Student: A tyrosine sits on a helix with lysines nearby, at the binding site of this DUF6883 domain-containing protein from Cyanobacteriota. The target sequence is MKIPEDAIIPDPKLTQYLLILKQRNDKSKYLAQGGFYLENWQDLKTAIQNFIKENEAKEDITDEYGTYYKVIGELEGVNYCKLLVVTIWLKRAIDSQFYFVTLKPYRE

The starting nanobody is QVQLVESGGGLVQVGGSLRLSCVVSGSGVDIDFIGWYRQAPGKRREMVADIIDEGEIRYAGSVKGRFTISRDNAKKTSYLQMNNVKPEDTGVYYCRLMDVDTYWGQGTQVTVSS

Here is the predicted structure of the unmutated complex.
């Protein structure tokens, strides 16, 4: 199955977390390899939306908040570089709406 | 490669406190999405608390206000502070890390006695 196209990616996940430089567990330097920065955060949102259209979702665990899904694949950068990532999504128990939870670099 | 080791379980009196630790080892993982689950005898494993990213914290309704989850990113360790424990808190407590794969520890027993 795939994450629905109407899935919600909250803007603060991009503007206040993923693209913000951190001392530890930083994701911004990895995303920068694909040309994603705070100033073009909307391009990252679009790239994630395209990523879930192109890749299958795998059901993970269920808890009282809902069911988690993982999407593993290549995120296409604005510079056409491919970034291997996992994105994690929650199908909420309360309304069955899909929400973006986080993105992690895929590490081998 | 990736290992999660819980510690700190044991016997605790009703109303008492206990602190659990989960040390994550292995290269290539972060603890941005780490949490605690528990399983009582004859029941399914249930979520207790987790931390997502920079500090989105969620608690099961049954433990809210009594338990506190935290983490130390430098030590790759999560803590579960259990206060005002009840008999219903008895069970095996598991650390869970949600990364590319989902990892579980082997668990630590908590037994609440009167």
């Amino acid at each position: 199955m795939k994450i629905p196209e109407d899935a919600i990616i909250p803007d603060p996940k991009l503007t206040q977390y993923l693209l913000i430089l951190k001392q530890r567990n930083d994701k911004s330097k990895y995303l920068a390899q694909g040309g994603f920065y705070l100033e073009n955060w909307q391009d990252l949102k679009t790239a994630i939306q395209n990523f879930i259209k192109e890749n299958e979702a795998k059901e993970d665990i269920t808890d009282e908040y809902g069911t988690y899904y993982k999407v593993i694949g290549e995120l296409e950068g604005v510079n056409y570089c491919k970034l291997l990532v996992v994105t994690i999504w929650l199908k909420r128990a309360i309304d069955s709406q899909f929400y973006f939870v986080t993105l992690k670099p895929y590490r081998e | 490669q990736v290992q999660l080791v819980e510690s700190g379980g044991g016997l605790v009196q009703v109303g008492g406190s206990l602190r659990l630790s989960c040390v994550v080892s292995g290269s290539g993982v972060d603890i941005d999405f780490i949490g605690w689950y528990r399983q009582a005898p004859g029941k399914r494993r249930e979520m207790v608390a987790d931390i997502i990213d920079e500090g989105e914290i969620r608690y099961a309704g049954s433990v809210k206000g009594r338990f506190t989850i935290s983490r130390d990113n430098a030590k790759k360790t999560s803590y579960l502070q259990m206060n005002n424990v009840k008999p219903e808190d008895t069970g095996v407590y598991y650390c869970r890390l949600m990364d590319v794969d989902t990892y579980w520890g082997q668990g630590t027993q908590v037994t609440v006695s009167s």

How does it meet that tyrosine?

Tutor: All structures and binding outcomes here are computational predictions, not measurements. Numbering each chain sequentially, the tyrosine is target Y17, contacted by binder D32, D53 and E54. Nearby are the target's K13, K22, K27 and K104.

Student: What does D53→N do in the binder's CDR2?

Tutor: It ranks better and becomes the parent sequence. The salt bridge to target K13 goes, but asparagine keeps the contacts with target Y17 and T102 and adds hydrogen bonds to Y17 and the V101 backbone. An amide can donate as well as accept hydrogen bonds, which may suit this spot.

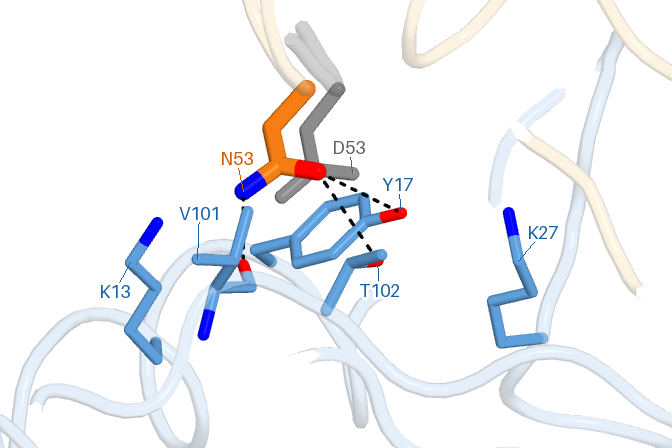
D53→N with target K13, Y17, V101 and T102, showing the old side chain in gray, the new in orange and the target in blue. Only one of the repeated predictions is pictured each time, with dashes for its possible hydrogen bonds; only those that persist from model to model count as bonds in the text.

Student: And G28→D + I31→F, in CDR1?

Tutor: Predicted binding is far weaker. Position 28 has no lasting contact either way, while F31 makes a backbone hydrogen bond to target N25, which isoleucine only grazed. The contacts don't explain the loss, and this pair alone cannot assign blame.

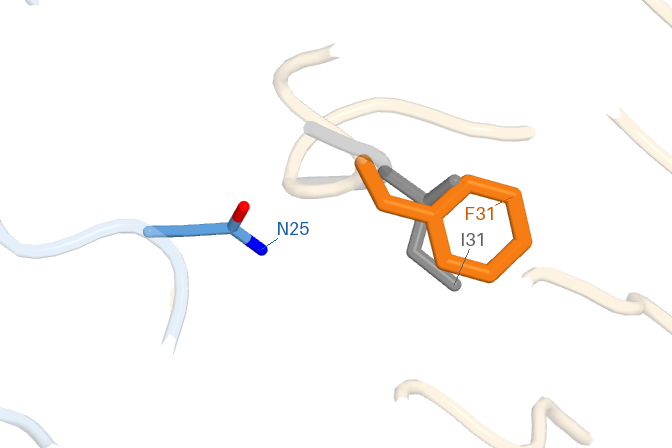
I31→F beside target N25.

Student: What about D30→H + V100→E?

Tutor: That scores far below the parent sequence, with no reliable pose. Binder D30 had salt bridges to target K27 and K104, and CDR3's V100 rested against target V86 and Y106. Removing the first charge or placing one on that hydrophobic surface could each be costly.

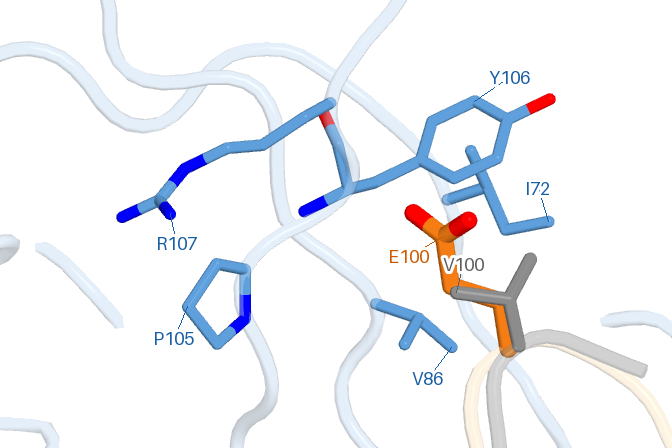
V100→E laid onto the earlier pose, near target I72, V86 and Y106.

Student: How does I31→F fare alone?

Tutor: It ranks worse. The backbone bond to target N25 appears again, but binder D32 loses its salt bridge to target K22. The drop is smaller than with G28→D included, suggesting that aspartate added harm.

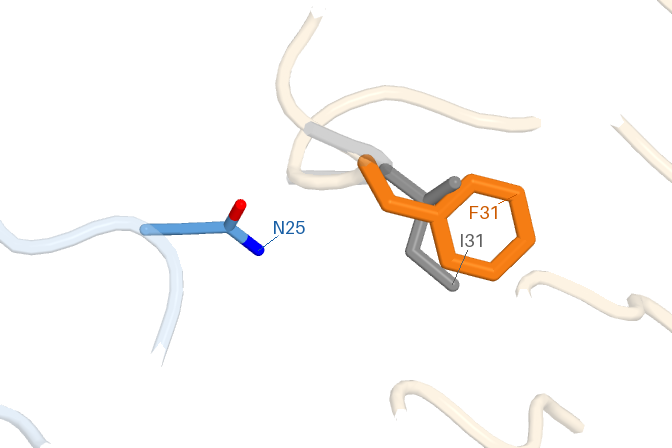
I31→F on its own, with target N25.

Student: What happens with D30→S?

Tutor: The calculation strongly disfavors it. Serine still lies against target N25 but cannot form salt bridges with K27 and K104. Binder D32 trades target K22 for K104, apparently without compensating. The charge at 30 seems important.

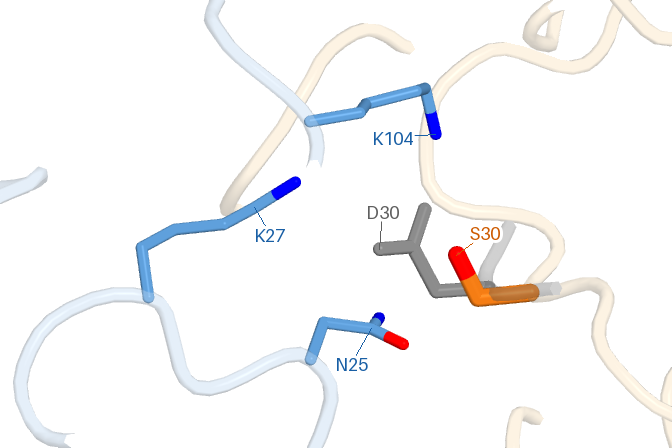
D30→S with target N25, K27 and K104.

Student: And E56→Q, in CDR2?

Tutor: It scores below the parent sequence. The salt bridge to target K13 fades to a glancing contact, and binder D32 loses target K22. Glutamine is similar in size but neutral, so the missing charge is the likely cause.

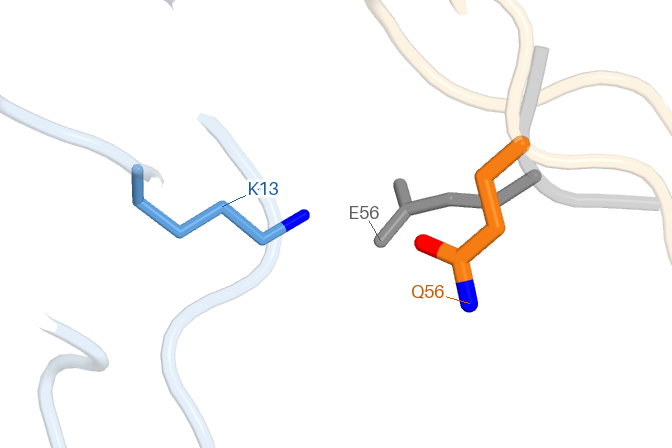
E56→Q beside target K13.

Student: What does D32→V give in CDR1?

Tutor: Much weaker predicted binding, and no dependable placement. Aspartate hydrogen-bonded to target Y17 and N25 and paired with K22 and K27. Valine's hydrocarbon side chain can do none of that.

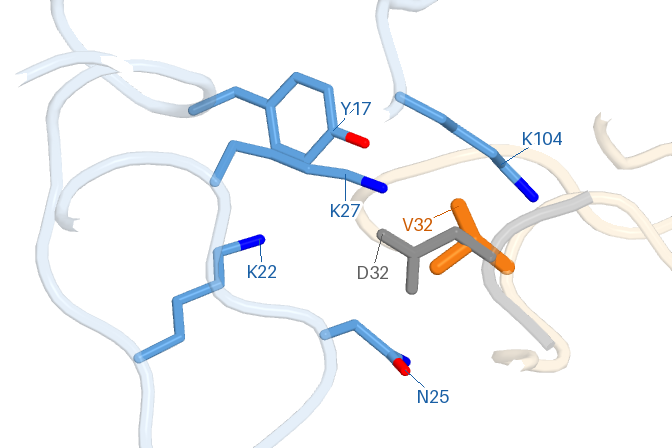
D32→V among target Y17, K22, N25 and K27.

Student: How about I31→F + G55→D?

Tutor: This variant is favored by the calculation and becomes the parent sequence. F31 bonds to target N25 through the backbone, and binder D30 gains a backbone bond to target K104, although binder N53 loses its hydrogen bonds. Since I31→F alone ranks worse, G55→D makes the difference in this pairing. D55 has no persistent target contact, so it may act through CDR2's shape or general attraction to the lysines.

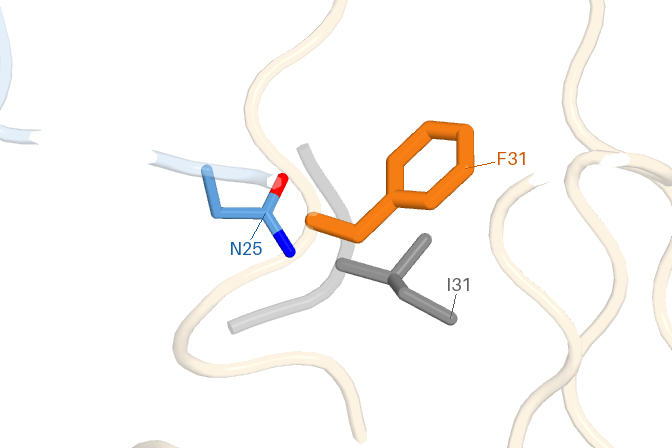
I31→F in the paired variant, with target N25.

Student: What about R96→A, in CDR3?

Tutor: It ranks far worse. Arginine only brushed target I61, and losing that hardly explains the drop. However, binder D30 and D32 also rearrange, with D32 giving up target K22, so R96 may support the binding loops indirectly.

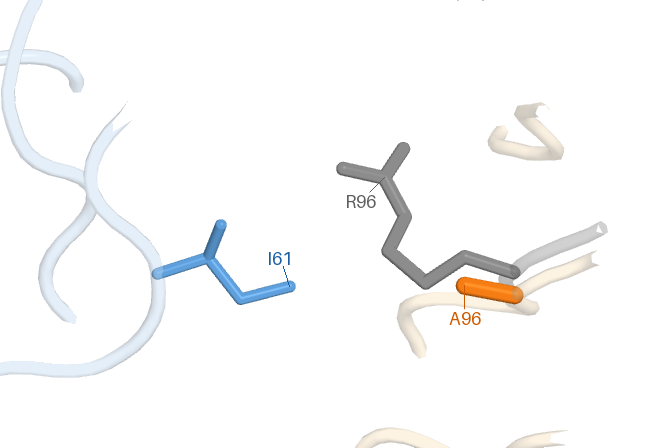
R96→A near target I61.

Student: How does D32→T compare?

Tutor: It scores well below the parent sequence. Threonine keeps contact with target N25 and the backbone bond to K104, but loses the Y17 hydrogen bond and the salt bridges to K22 and K27. Being small and polar appears insufficient without the charge.

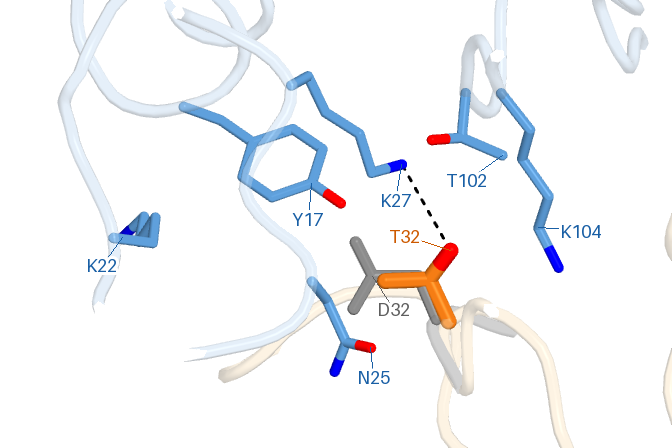
D32→T with target Y17, K22, N25, K27 and K104.

Student: And D32→Y?

Tutor: It is heavily disfavored, and the model finds no convincing pose. Tyrosine removes the charge that paired with target K22 and K27, and its ring may also crowd the site.

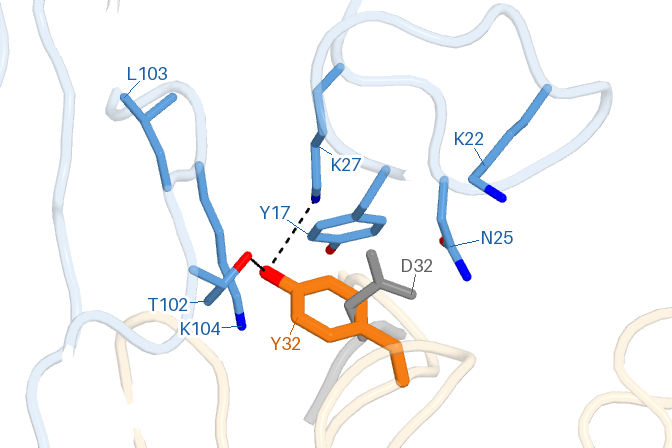
D32→Y among target Y17, K22, K27 and K104.

Student: What follows from R58→K, in CDR2?

Tutor: Predicted binding is stronger, so this becomes the parent sequence. Lysine keeps the positive charge and still leans on target Y65, but loses the hydrogen bond to Y68. Binder framework residue Y37 also loses contact with target D63. Those losses leave the gain unexplained.

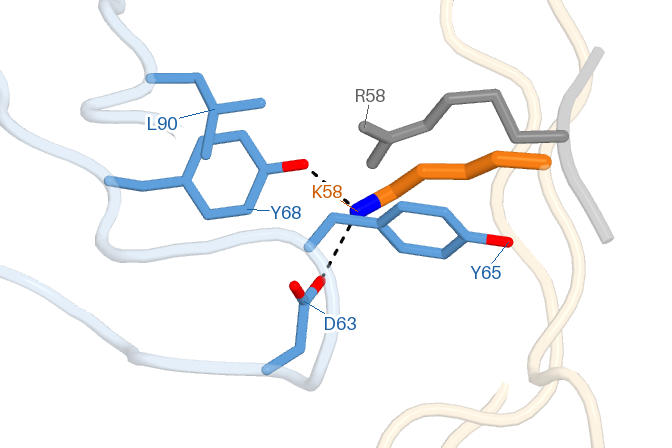
R58→K with target D63, Y65 and Y68.

Student: What does G28→M do?

Tutor: It scores about level with the parent sequence, which stays. A faint contact with target R107 becomes a backbone hydrogen bond, without a clear benefit. The flexible side chain seems merely tolerated.

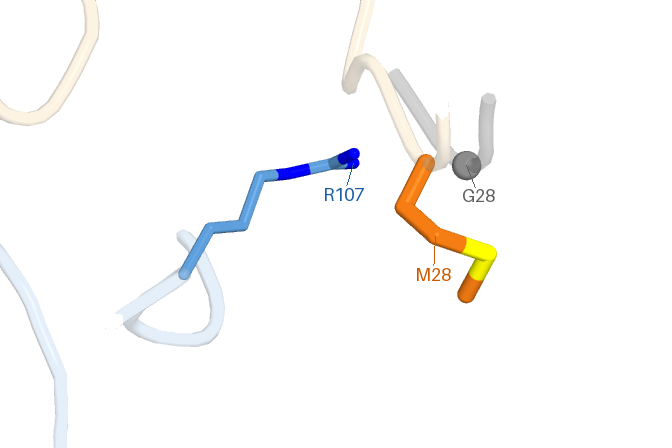
G28→M beside target R107.

Student: And G28→Y?

Tutor: That ranks much worse. Even the faint contact with target R107 disappears. A rigid ring might disturb CDR1 where methionine can adapt, but the contacts don't establish why.

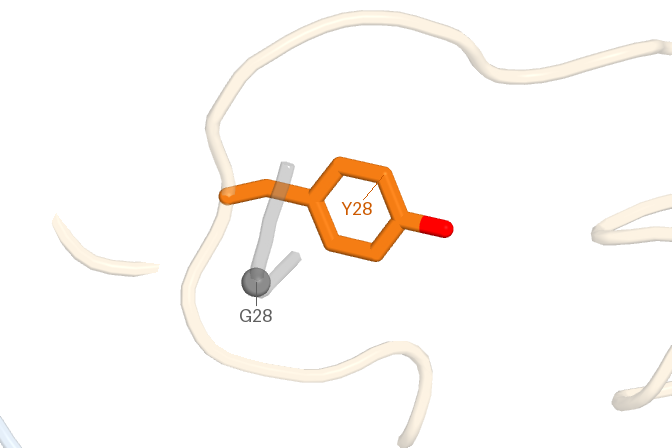
G28→Y with the old binder laid onto the new pose and no target residue close enough to draw.

Student: How does E54→Y fare in CDR2?

Tutor: Predicted binding is far weaker. Tyrosine rests against target K22 where glutamate made a salt bridge, and binder D32 loses its bridge to K22 too. That lysine seems to need an acidic partner more than a ring.

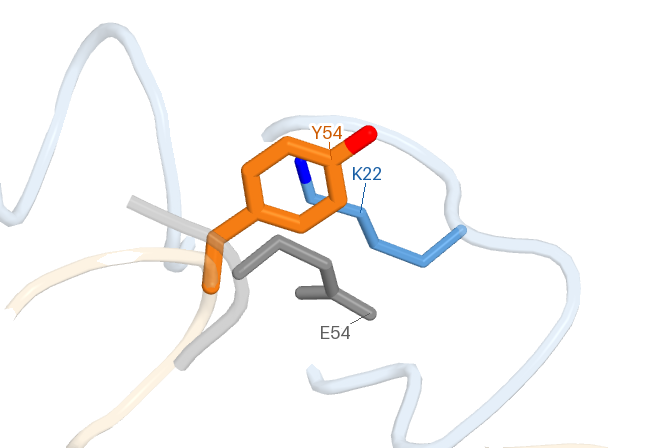
E54→Y beside target K22.

Student: What about reverting with F31→I?

Tutor: It scores below the parent sequence. The backbone bond to target N25 goes, as do those from binder D30 and D32 to target K104, although binder N53 regains some hydrogen bonds. Phenylalanine may help position CDR1, but it is favored only in variants that also carry D55.

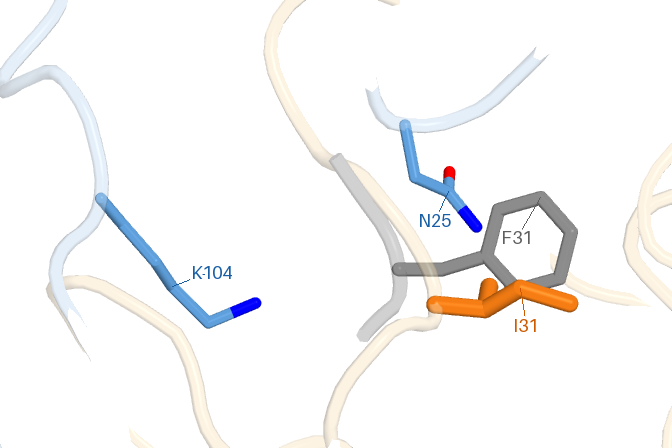
F31→I with target N25 and K104.

Student: And D32→W + N53→S?

Tutor: The pair ranks far worse and has no trustworthy pose. Tryptophan removes the acid facing target K22 and K27, while serine shortens the side chain that lay against Y17. The other variants at 32 make tryptophan the suspect, but neither edit is isolated.

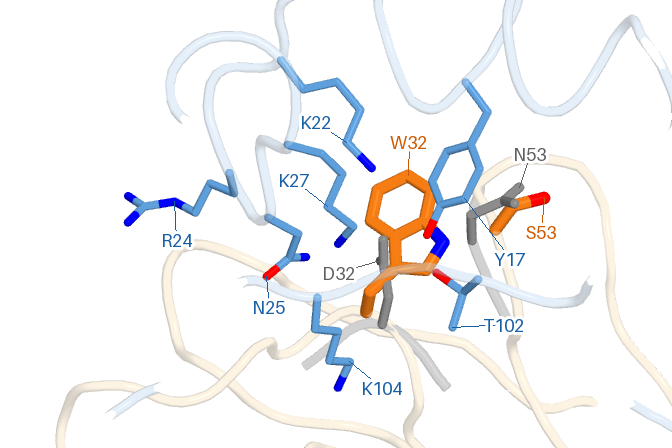
D32→W + N53→S laid onto the earlier pose, near target Y17, K22, K27 and K104.

Student: Which design comes out best overall?

Tutor: The one carrying I31→F + D53→N + G55→D + R58→K. It ranks far better than the start, with a confidently predicted interface. Its sequence is QVQLVESGGGLVQVGGSLRLSCVVSGSGVDFDFIGWYRQAPGKRREMVADIINEDEIKYAGSVKGRFTISRDNAKKTSYLQMNNVKPEDTGVYYCRLMDVDTYWGQGTQVTVSS

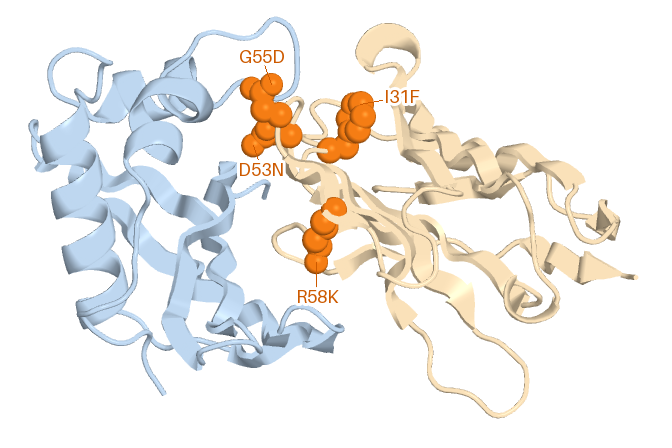
The final complex, with the target pale blue, the binder pale orange and side chains that differ from the start as orange spheres.

Student: So what does this target want from a binder?

Tutor: The predictions favor acids facing its lysines: binder D30 for K27 and K104, D32 for K22 and K27, E54 for K22, and E56 for K13. Position 53, against target Y17, does better with neutral asparagine than aspartate.

Hydrophobic contacts complete the modelled interface. Binder F33 and M98 lie against target Y68 and I88, and V100 against V86 and Y106, though none is varied alone. The calculation also favors F31 together with D55, lysine at 58, and keeping R96.

Avoid neutral replacements for the acids at binder positions 30, 32, 54 and 56, tyrosine or probably aspartate at 28, and phenylalanine at 31 without D55.